The target is a TetR family transcriptional regulator C-terminal domain-containing protein from Nocardia.

Target sequence: VLDADTPALEKLRTLLWIVVDAPDADPIGCLVVNSTVELGPRDAEVAAKLRADQRYRLELLTAVIERGQRDGEIGRDKDARTLALFVIATIGGLQVAARGGADRAERAAIATTALDAL

Starting minibinder: MSSKQYKKYFDLKEKFHKKSEKLAKKHGLSKDELFALQLLMENGKFPEVFKDDENMKEIKELLKQMEEVKNS

This is the structural model for those sequences.
Amino acid sequence: VLDADTPALEKLRTLLWIVVDAPDADPIGCLVVNSTVELGPRDAEVAAKLRADQRYRLELLTAVIERGQRDGEIGRDKDARTLALFVIATIGGLQVAARGGADRAERAAIATTALDAL
Amino acid sequence: MSSKQYKKYFDLKEKFHKKSEKLAKKHGLSKDELFALQLLMENGKFPEVFKDDENMKEIKELLKQMEEVKNS
């Protein structure tokens, strides 16, 4: 993952499978889903901190996807920032799916589908 | 977690981001590598190449405090 030769898709795969394998873990702030659903509408300061954290994460993930586009791993037909938003949404969806009873095989299928769509 | 706990958690997380950025800059890591590094460390995985780096003590302390806030 930290090896300079590690492909961008492998970095994204690593990210997604941390969530698949440990949906209760906090790989990029699993508190993000809880904060957004429960407190964001009700506490302006929490909402502001959440937005700042999301913006920070979005910028870094966009850089990962831009690298993949430059290297020919990820298609250039879609905007890198939009694809980063898609990955973030997928992570949230995996966490929600797990809480709703989706087993590991179902979560892995979602993650595989998301990677295939890049 | 309460609103106060979330605010404290995100304040600690911001400090973690800044310290890990310093580590990344020192070691010549790109933005995509920084993302992966932060993700690994947030999940308790610390690359051997940074084992003795002076910034790692504070990074580990920040991560410990973040976990303590979640459990308080």
């Amino acid at each position: 993952v930290l090896d300079a030769d590690t492909p961008a898709l492998e970095k994204l795969r690593t990210l997604l499978w941390i969530v698949v394998d440990a949906p209760d873990a906090d790989p990029i702030g699993c508190l993000v889903v809880n904060s957004t659903v429960e407190l964001g509408p009700r506490d302006a300061e929490v909402a502001a901190k959440l937005r700042a954290d999301q913006r920070y994460r979005l910028e870094l993930l966009t850089a990962v996807i831009e690298r993949g586009q430059r290297d020919g791993e990820i298609g250039r037909d879609k905007d890198a920032r939009t694809l980063a938003l898609f990955v973030i949404a997928t992570i949230g969806g995996l966490q929600v799916a797990a809480r709703g009873g989706a087993d590991r095989a179902e979560r892995a299928a979602i993650a595989t589908t998301a990677l295939d769509a890049l | 977690m309460s609103s106060k706990q979330y605010k404290k958690y995100f304040d600690l997380k911001e400090k973690f981001h800044k310290k890990s950025e310093k580590l990344a800059k020192k070691h010549g890591l790109s933005k995509d590598e920084l993302f992966a590094l932060q993700l690994l460390m947030e999940n308790g995985k610390f690359p051997e190449v940074f084992k003795d780096d002076e910034n790692m003590k504070e990074i580990k302390e920040l991560l410990k405090q973040m976990e303590e806030v979640k459990n308080s």

All structures and binding outcomes here were computed by a model, not measured.

The first mutant combined F16Y and E21D in the binder's first helix. F16 had no stable contact with the target, while E21 lay against target Y56 and hydrogen-bonded to it. Predicted binding was stronger than for the starting design, so this became the running best. D21 kept both interactions and Y16 stayed off the interface. A shorter acid may hold that bond with less flexibility to lose, but the contacts did not explain the gain.

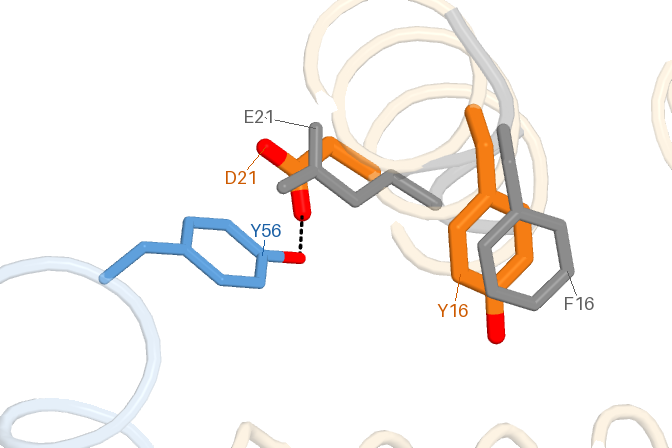
E21D and F16Y with target Y56; old side chains are gray, new ones orange and target residues blue. Here and below, any dashes link polar atoms that lie close in one sampled model; the text follows the consensus of the predictions, so the two can differ.

Next came S3I, Y6I, K15E and N43Q. S3 had grazed target D43 and V46, Y6 had touched target L31, S35 and V46, N43 had met target I18, and K15 had no regular partner. Predicted affinity rose, and all four joined the running best. I6 sat against target T36 and V46, I3 also brushed target L39, Q43 stayed on target I18, and E15 remained free. Aliphatic side chains may suit the nonpolar patch around target L39 and V46, though no mutation was isolated.

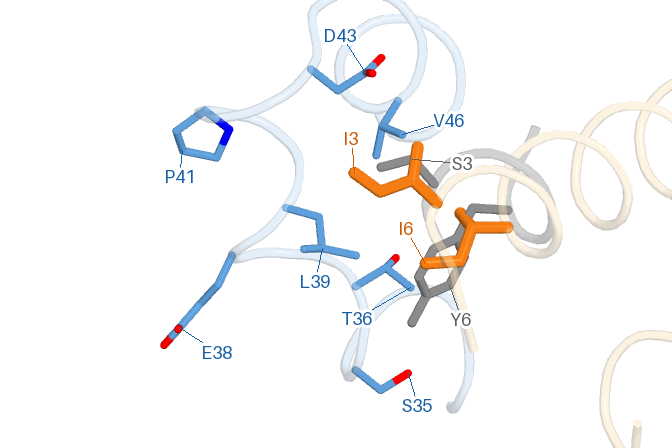
Y6I and S3I with target S35, T36, L39, D43 and V46.

K13F, L29Y, A36L and K70W were tried together. K13 had formed a salt bridge with target D53, A36 and K70 had touched target K11 and V32 respectively, and loop residue L29 had been unengaged. The mutant ranked lower than the running best and was dropped. Every new side chain found nonpolar contacts, but F13 could not pair with the charge on target D53. That loss may have outweighed the added packing.

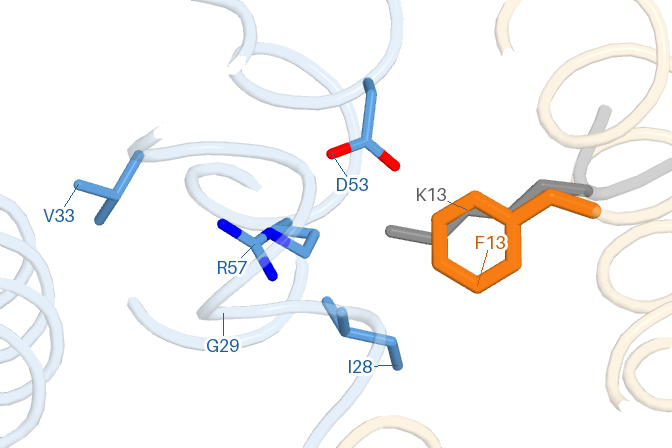
K13F with target I28, D53 and R57.

S20A and A36S altered a first-helix serine that skimmed target Y56 and a second-helix alanine beside target K11. Predicted binding was essentially unchanged, and neither was kept. Both new residues touched those same partners lightly, suggesting that little depended on a hydroxyl at either site.

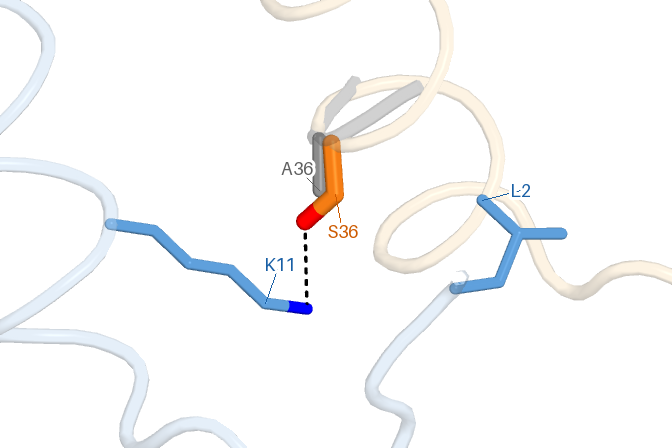
A36S with target L2 and K11.

In the first helix, Y9D and D21F replaced a ring resting on target V32 and the acid bonded to target Y56. By the model, this mutant was less likely to bind, and it was discarded. D9 sat near the like charge of target D26, and F21 found no lasting contact. Repulsion or the missing hydrogen bond could each have contributed.

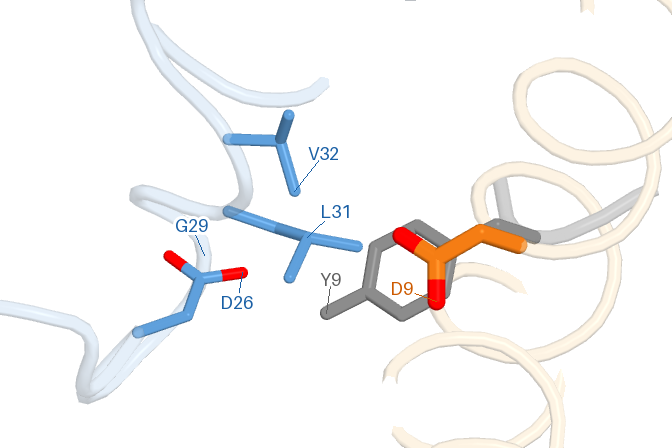
Y9D with target D26, L31 and V32.

D11E, K13R, D21E and D32E each preserved a charge. On the target, D11 had paired with K49, K13 with D53, D21 with Y56, and D32 with K11 and R67. Predicted affinity fell, so the running best stood. E32 lost the salt bridges and a backbone hydrogen bond to target K11, while E11 ended up near acidic target E45. R13 and E21 retained their partners. Side-chain length probably mattered for placing the acids, even with charge conserved.

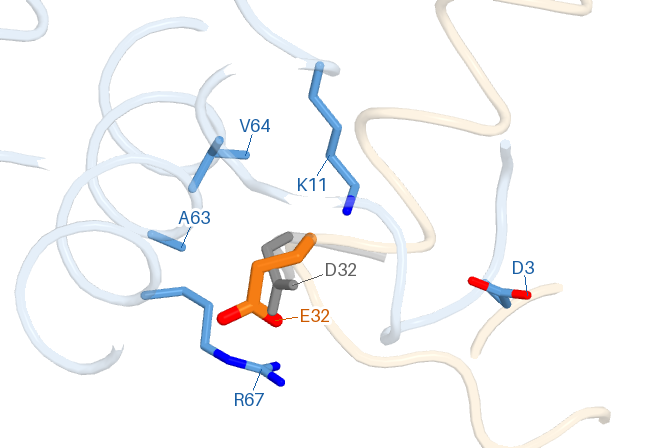
D32E with target K11, V64 and R67.

A36S returned, now with K4E. A36 had leaned on target K11, and K4 had made no consistent contact. The ranking hardly moved, and the pair was not adopted. S36 hydrogen-bonded to target K11 this time, while E4 stayed free. Such a bond may gain little when it merely replaces bonds to water.

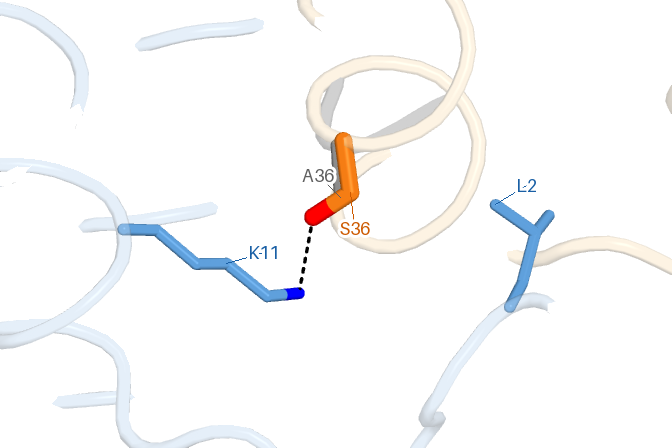
A36S shown with target K11 and L2.

H17M and K31H changed one residue in each of the first two helices. H17 had rested on target Y56, while K31 had run along target E59 and L60, forming a salt bridge with the glutamate. Predicted binding was much weaker, and both were rejected. M17 and H31 kept the same neighbors, but the salt bridge vanished. A mostly neutral histidine is plausibly a poor partner for that acid, although M17 may have shared the blame.

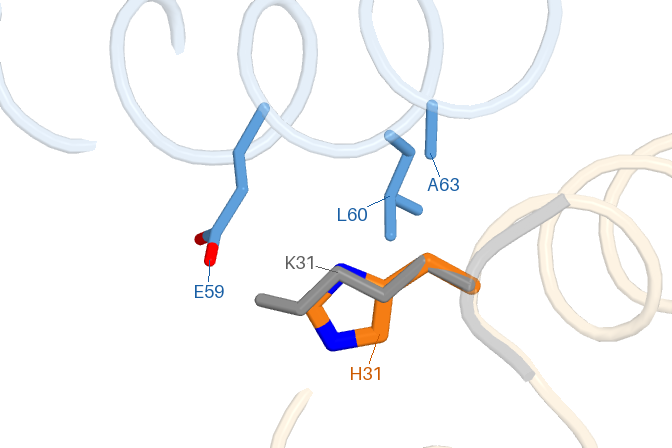
K31H with target E59, L60 and A63.

Another mutant carried K7E, Y9R, L34I and F35Y. K7 had bridged to target D43 and E45, Y9 had touched target V32, and L34 had brushed target Y56 and L60. F35 had nestled among target K11, L15, L60, L61 and V64. This design ranked far lower and went no further. E7 now faced acids with its own negative charge, R9 moved to target L31, and I34 remained peripheral. Y35 kept most of the ring's contacts but brought a hydroxyl to a greasy site. Repulsion and the cost of burying a polar group were both plausible causes.

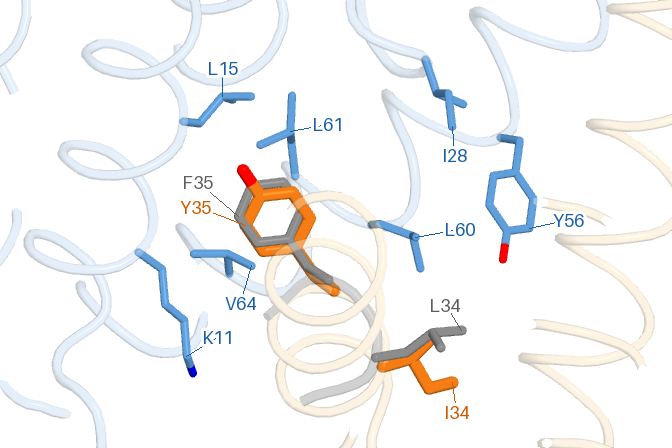
F35Y and L34I with target L15, Y56, L60, L61 and V64.

Y9D reappeared alongside D21S, L29A and L34P. Y9 had contacted target V32, D21 had bonded to target Y56, L34 had skimmed target Y56 and L60, and L29 had lacked a partner. Predicted affinity fell sharply, and none was retained. None of the new residues held a target contact. Proline may also have distorted the second helix, since it cannot donate a backbone hydrogen bond.

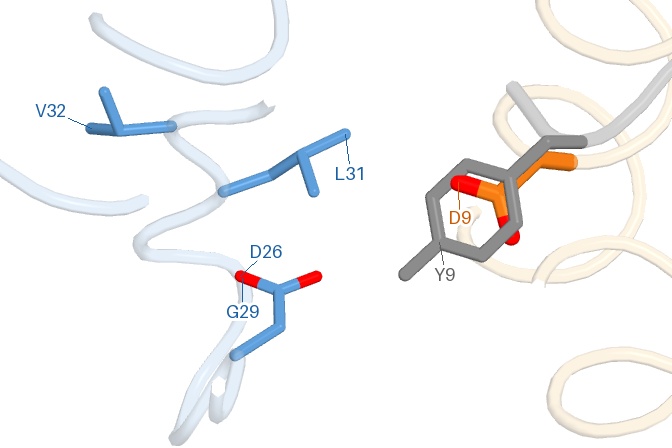
Y9D with target D26, G29, L31 and V32.

L34T and Q43I both lay in the second helix, where L34 had lightly met target Y56 and L60, and Q43 had touched target I18. The model made this mutant less likely to bind, leaving the running best in place. I43 still reached target I18, whereas T34 lost contact. That small difference explained little, though both new residues are beta-branched and may have made the helix less stable.

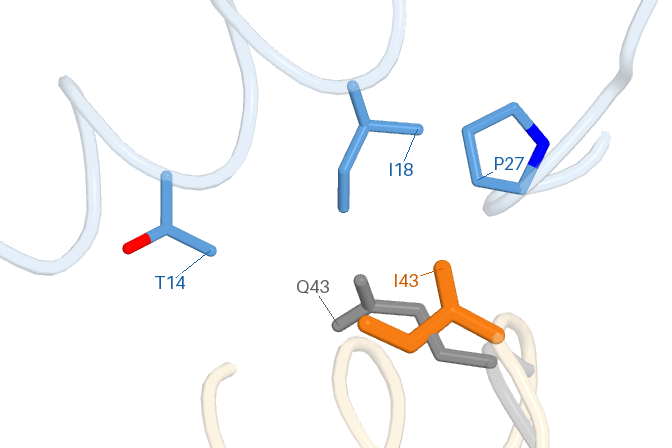
Q43I with target T14, I18 and P27.

D11R, F35D, Q38Y and L39T followed. D11 had paired with target K49, and Q38 had hydrogen-bonded to target Y56. F35 had occupied the patch around target L15 and L61, and binder L39 had covered target T14, L15 and I18. The mutant ranked far below the running best and was set aside. R11 switched to target E45 and Y38 kept the hydrogen bond, but D35 held only target L60 and V64, and T39 merely grazed target I18. Trading large hydrophobes for small polar groups was the likeliest problem.

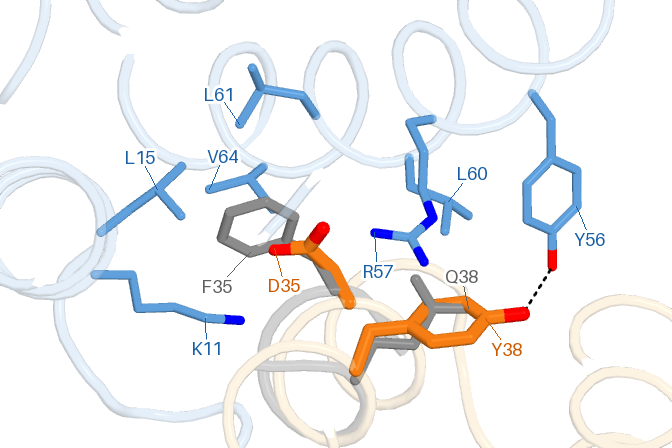
F35D and Q38Y with target L15, Y56, R57, L60, L61 and V64.

D21I and F35V replaced the acid bonded to target Y56 and the ring within the target's leucine-rich patch. Much weaker predicted binding ruled the pair out. I21 touched target Y56 without a hydrogen bond, and V35 met target I28, L60 and V64 but no longer reached target K11, L15 or L61. Position 35 may need size as well as hydrophobicity, although its effect was not separated from that of D21I.

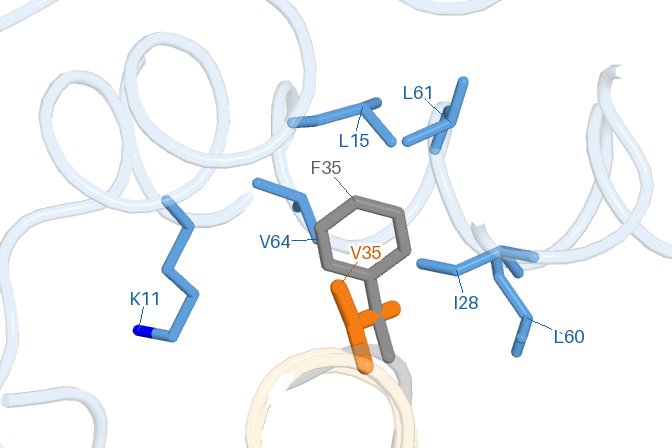
F35V with target L15, I28, L60, L61 and V64.

With D11S and K31F, the old side chains had formed salt bridges to target K49 and E59, respectively. Predicted affinity fell, and the originals stayed. S11 hydrogen-bonded to target K49, while F31 lay against target L60 and A63. These neutral interactions apparently did not make up for the charge pairs.

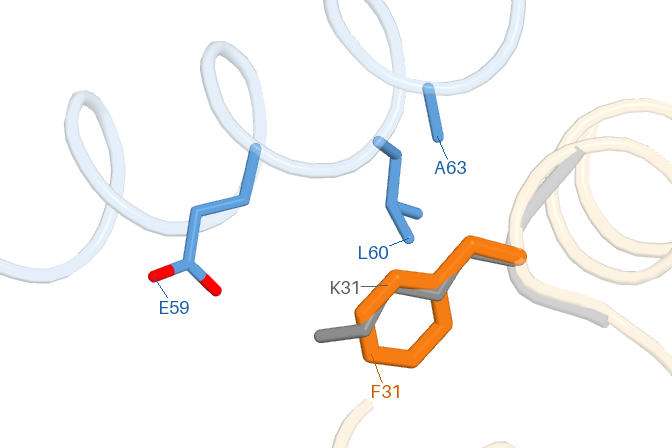
K31F with target E59, L60 and A63.

L29A and K31P changed an unengaged loop leucine and the lysine lying along target E59 and L60. The result was far less likely to bind, by the model, and was abandoned. The binder shifted on the target: P31 only skimmed target L60 and A63, binder E33 engaged the target's N-terminal loop, and binder D21 left target Y56. Losing the salt bridge while constraining the backbone may have prompted the move.

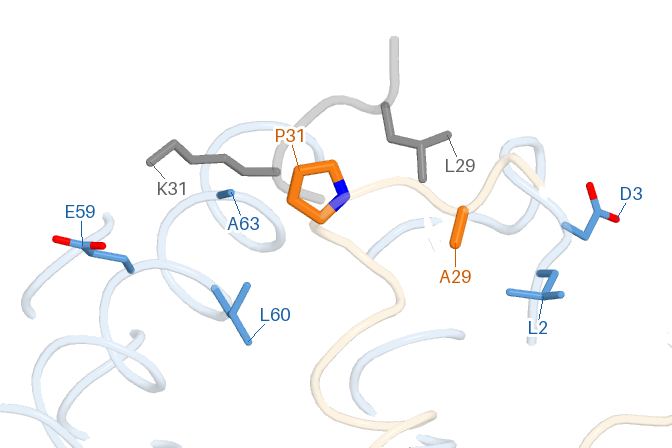
K31P and L29A with target L2, E59, L60 and A63.

I6V and A36T came next. I6 had touched target T36 and V46, and A36 had adjoined target K11. The mutant ranked about level with the running best, which was retained. V6 contacted target L39 and V46, and binder T36 hydrogen-bonded to target K11. As with serine, that bond brought no evident benefit, and position 6 seemed to tolerate a smaller aliphatic residue.

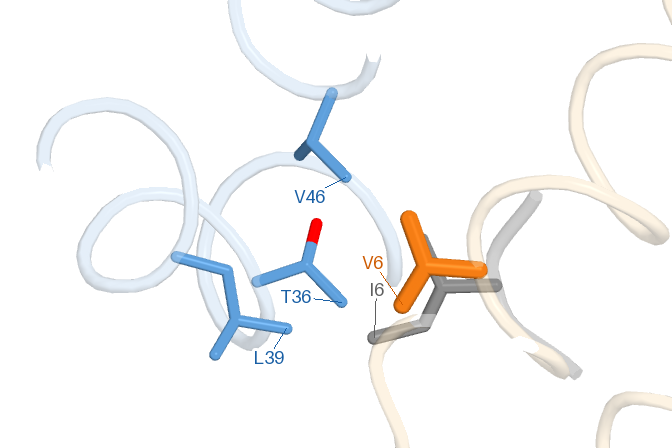
I6V with target T36, L39 and V46.

A36W was then paired with V49E. A36 had reached only target K11, and loop residue V49 had made glancing contact with target V1. Predicted binding was stronger, making this the running best. W36 spread across target L2, T6, K11 and T14 and hydrogen-bonded to T6. E49 lay against target V1 and L2 and bonded to the latter's backbone. A better grip on the target's N-terminal loop probably helped, though the credit could not be divided.

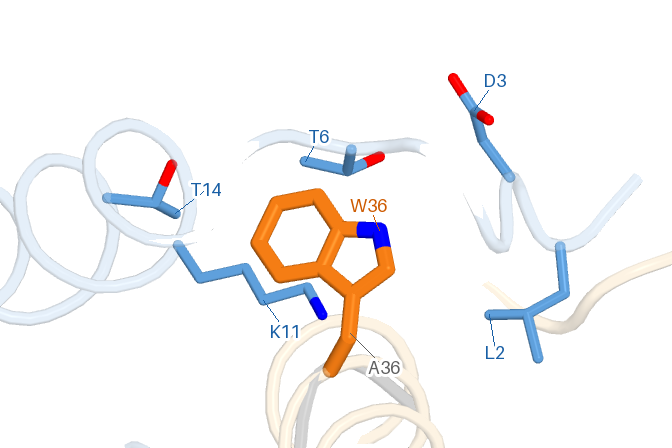
A36W with target L2, T6, K11 and T14.

F10Y and E42Q were made on that background. F10 had sat among target V32, K49, L50 and D53, while E42 had touched target P27 and bonded to the backbone of target I28. Predicted affinity stayed about the same, and neither was carried forward. Y10 lost target V32 and Q42 lost the hydrogen bond, suggesting that those interactions were dispensable or offset elsewhere.

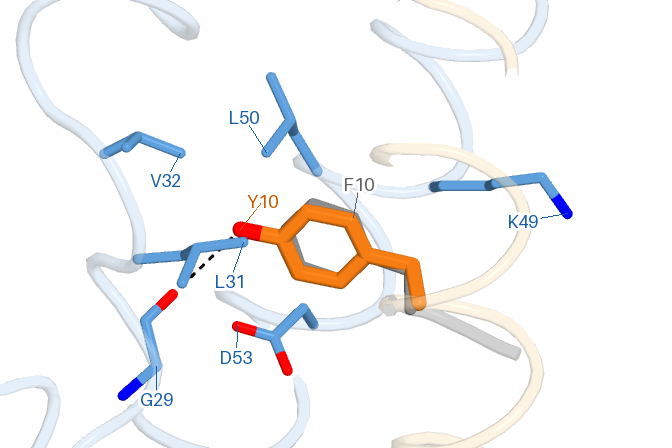
F10Y with target V32, K49, L50 and D53.

The best design overall carried S3I, Y6I, K15E, F16Y, E21D, A36W, N43Q and V49E. It ranked far higher than the starting design, and its interface was predicted with confidence.

Final sequence: MSIKQIKKYFDLKEEYHKKSDKLAKKHGLSKDELFWLQLLMEQGKFPEEFKDDENMKEIKELLKQMEEVKNS

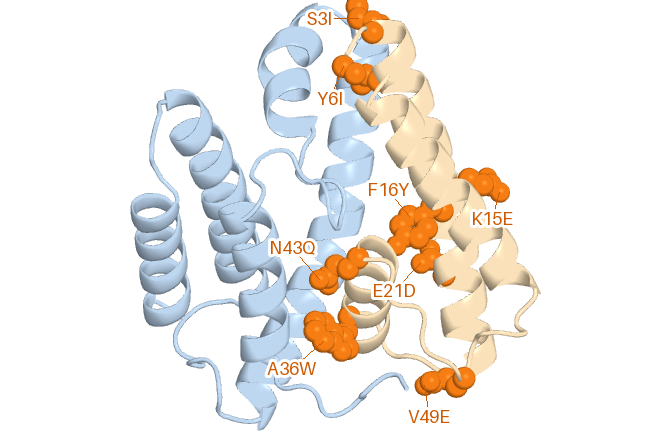
The final complex, with the target pale blue, the binder pale orange and side chains that differ from the start as orange spheres.

Taken together, the predictions favored a hydrophobic second helix: F35 against target L15, L60, L61 and V64, and binder L39 against target T14, L15 and I18. They also favored W36 with E49 at the target's N-terminal loop, where serine or threonine at binder position 36 gave no evident gain. In the first helix, they favored aliphatic residues at positions 3 and 6 near target L39 and V46, and accepted either phenylalanine or tyrosine at position 10.

Around that packing, the preferred designs matched the target's charges: binder K7 with target D43 and E45, D11 with target K49, K13 with target D53, K31 with target E59, and D32 with target K11 and R67. Binder D21 and Q38 supplied hydrogen bonds to target Y56.

Because mutations came in groups, the warnings for individual binder positions are inferences. The predictions argued against acids at 7 or 9, longer acids at 11 or 32, replacing K31 or D21, smaller or more polar residues at 35 and 39, and proline in the second helix.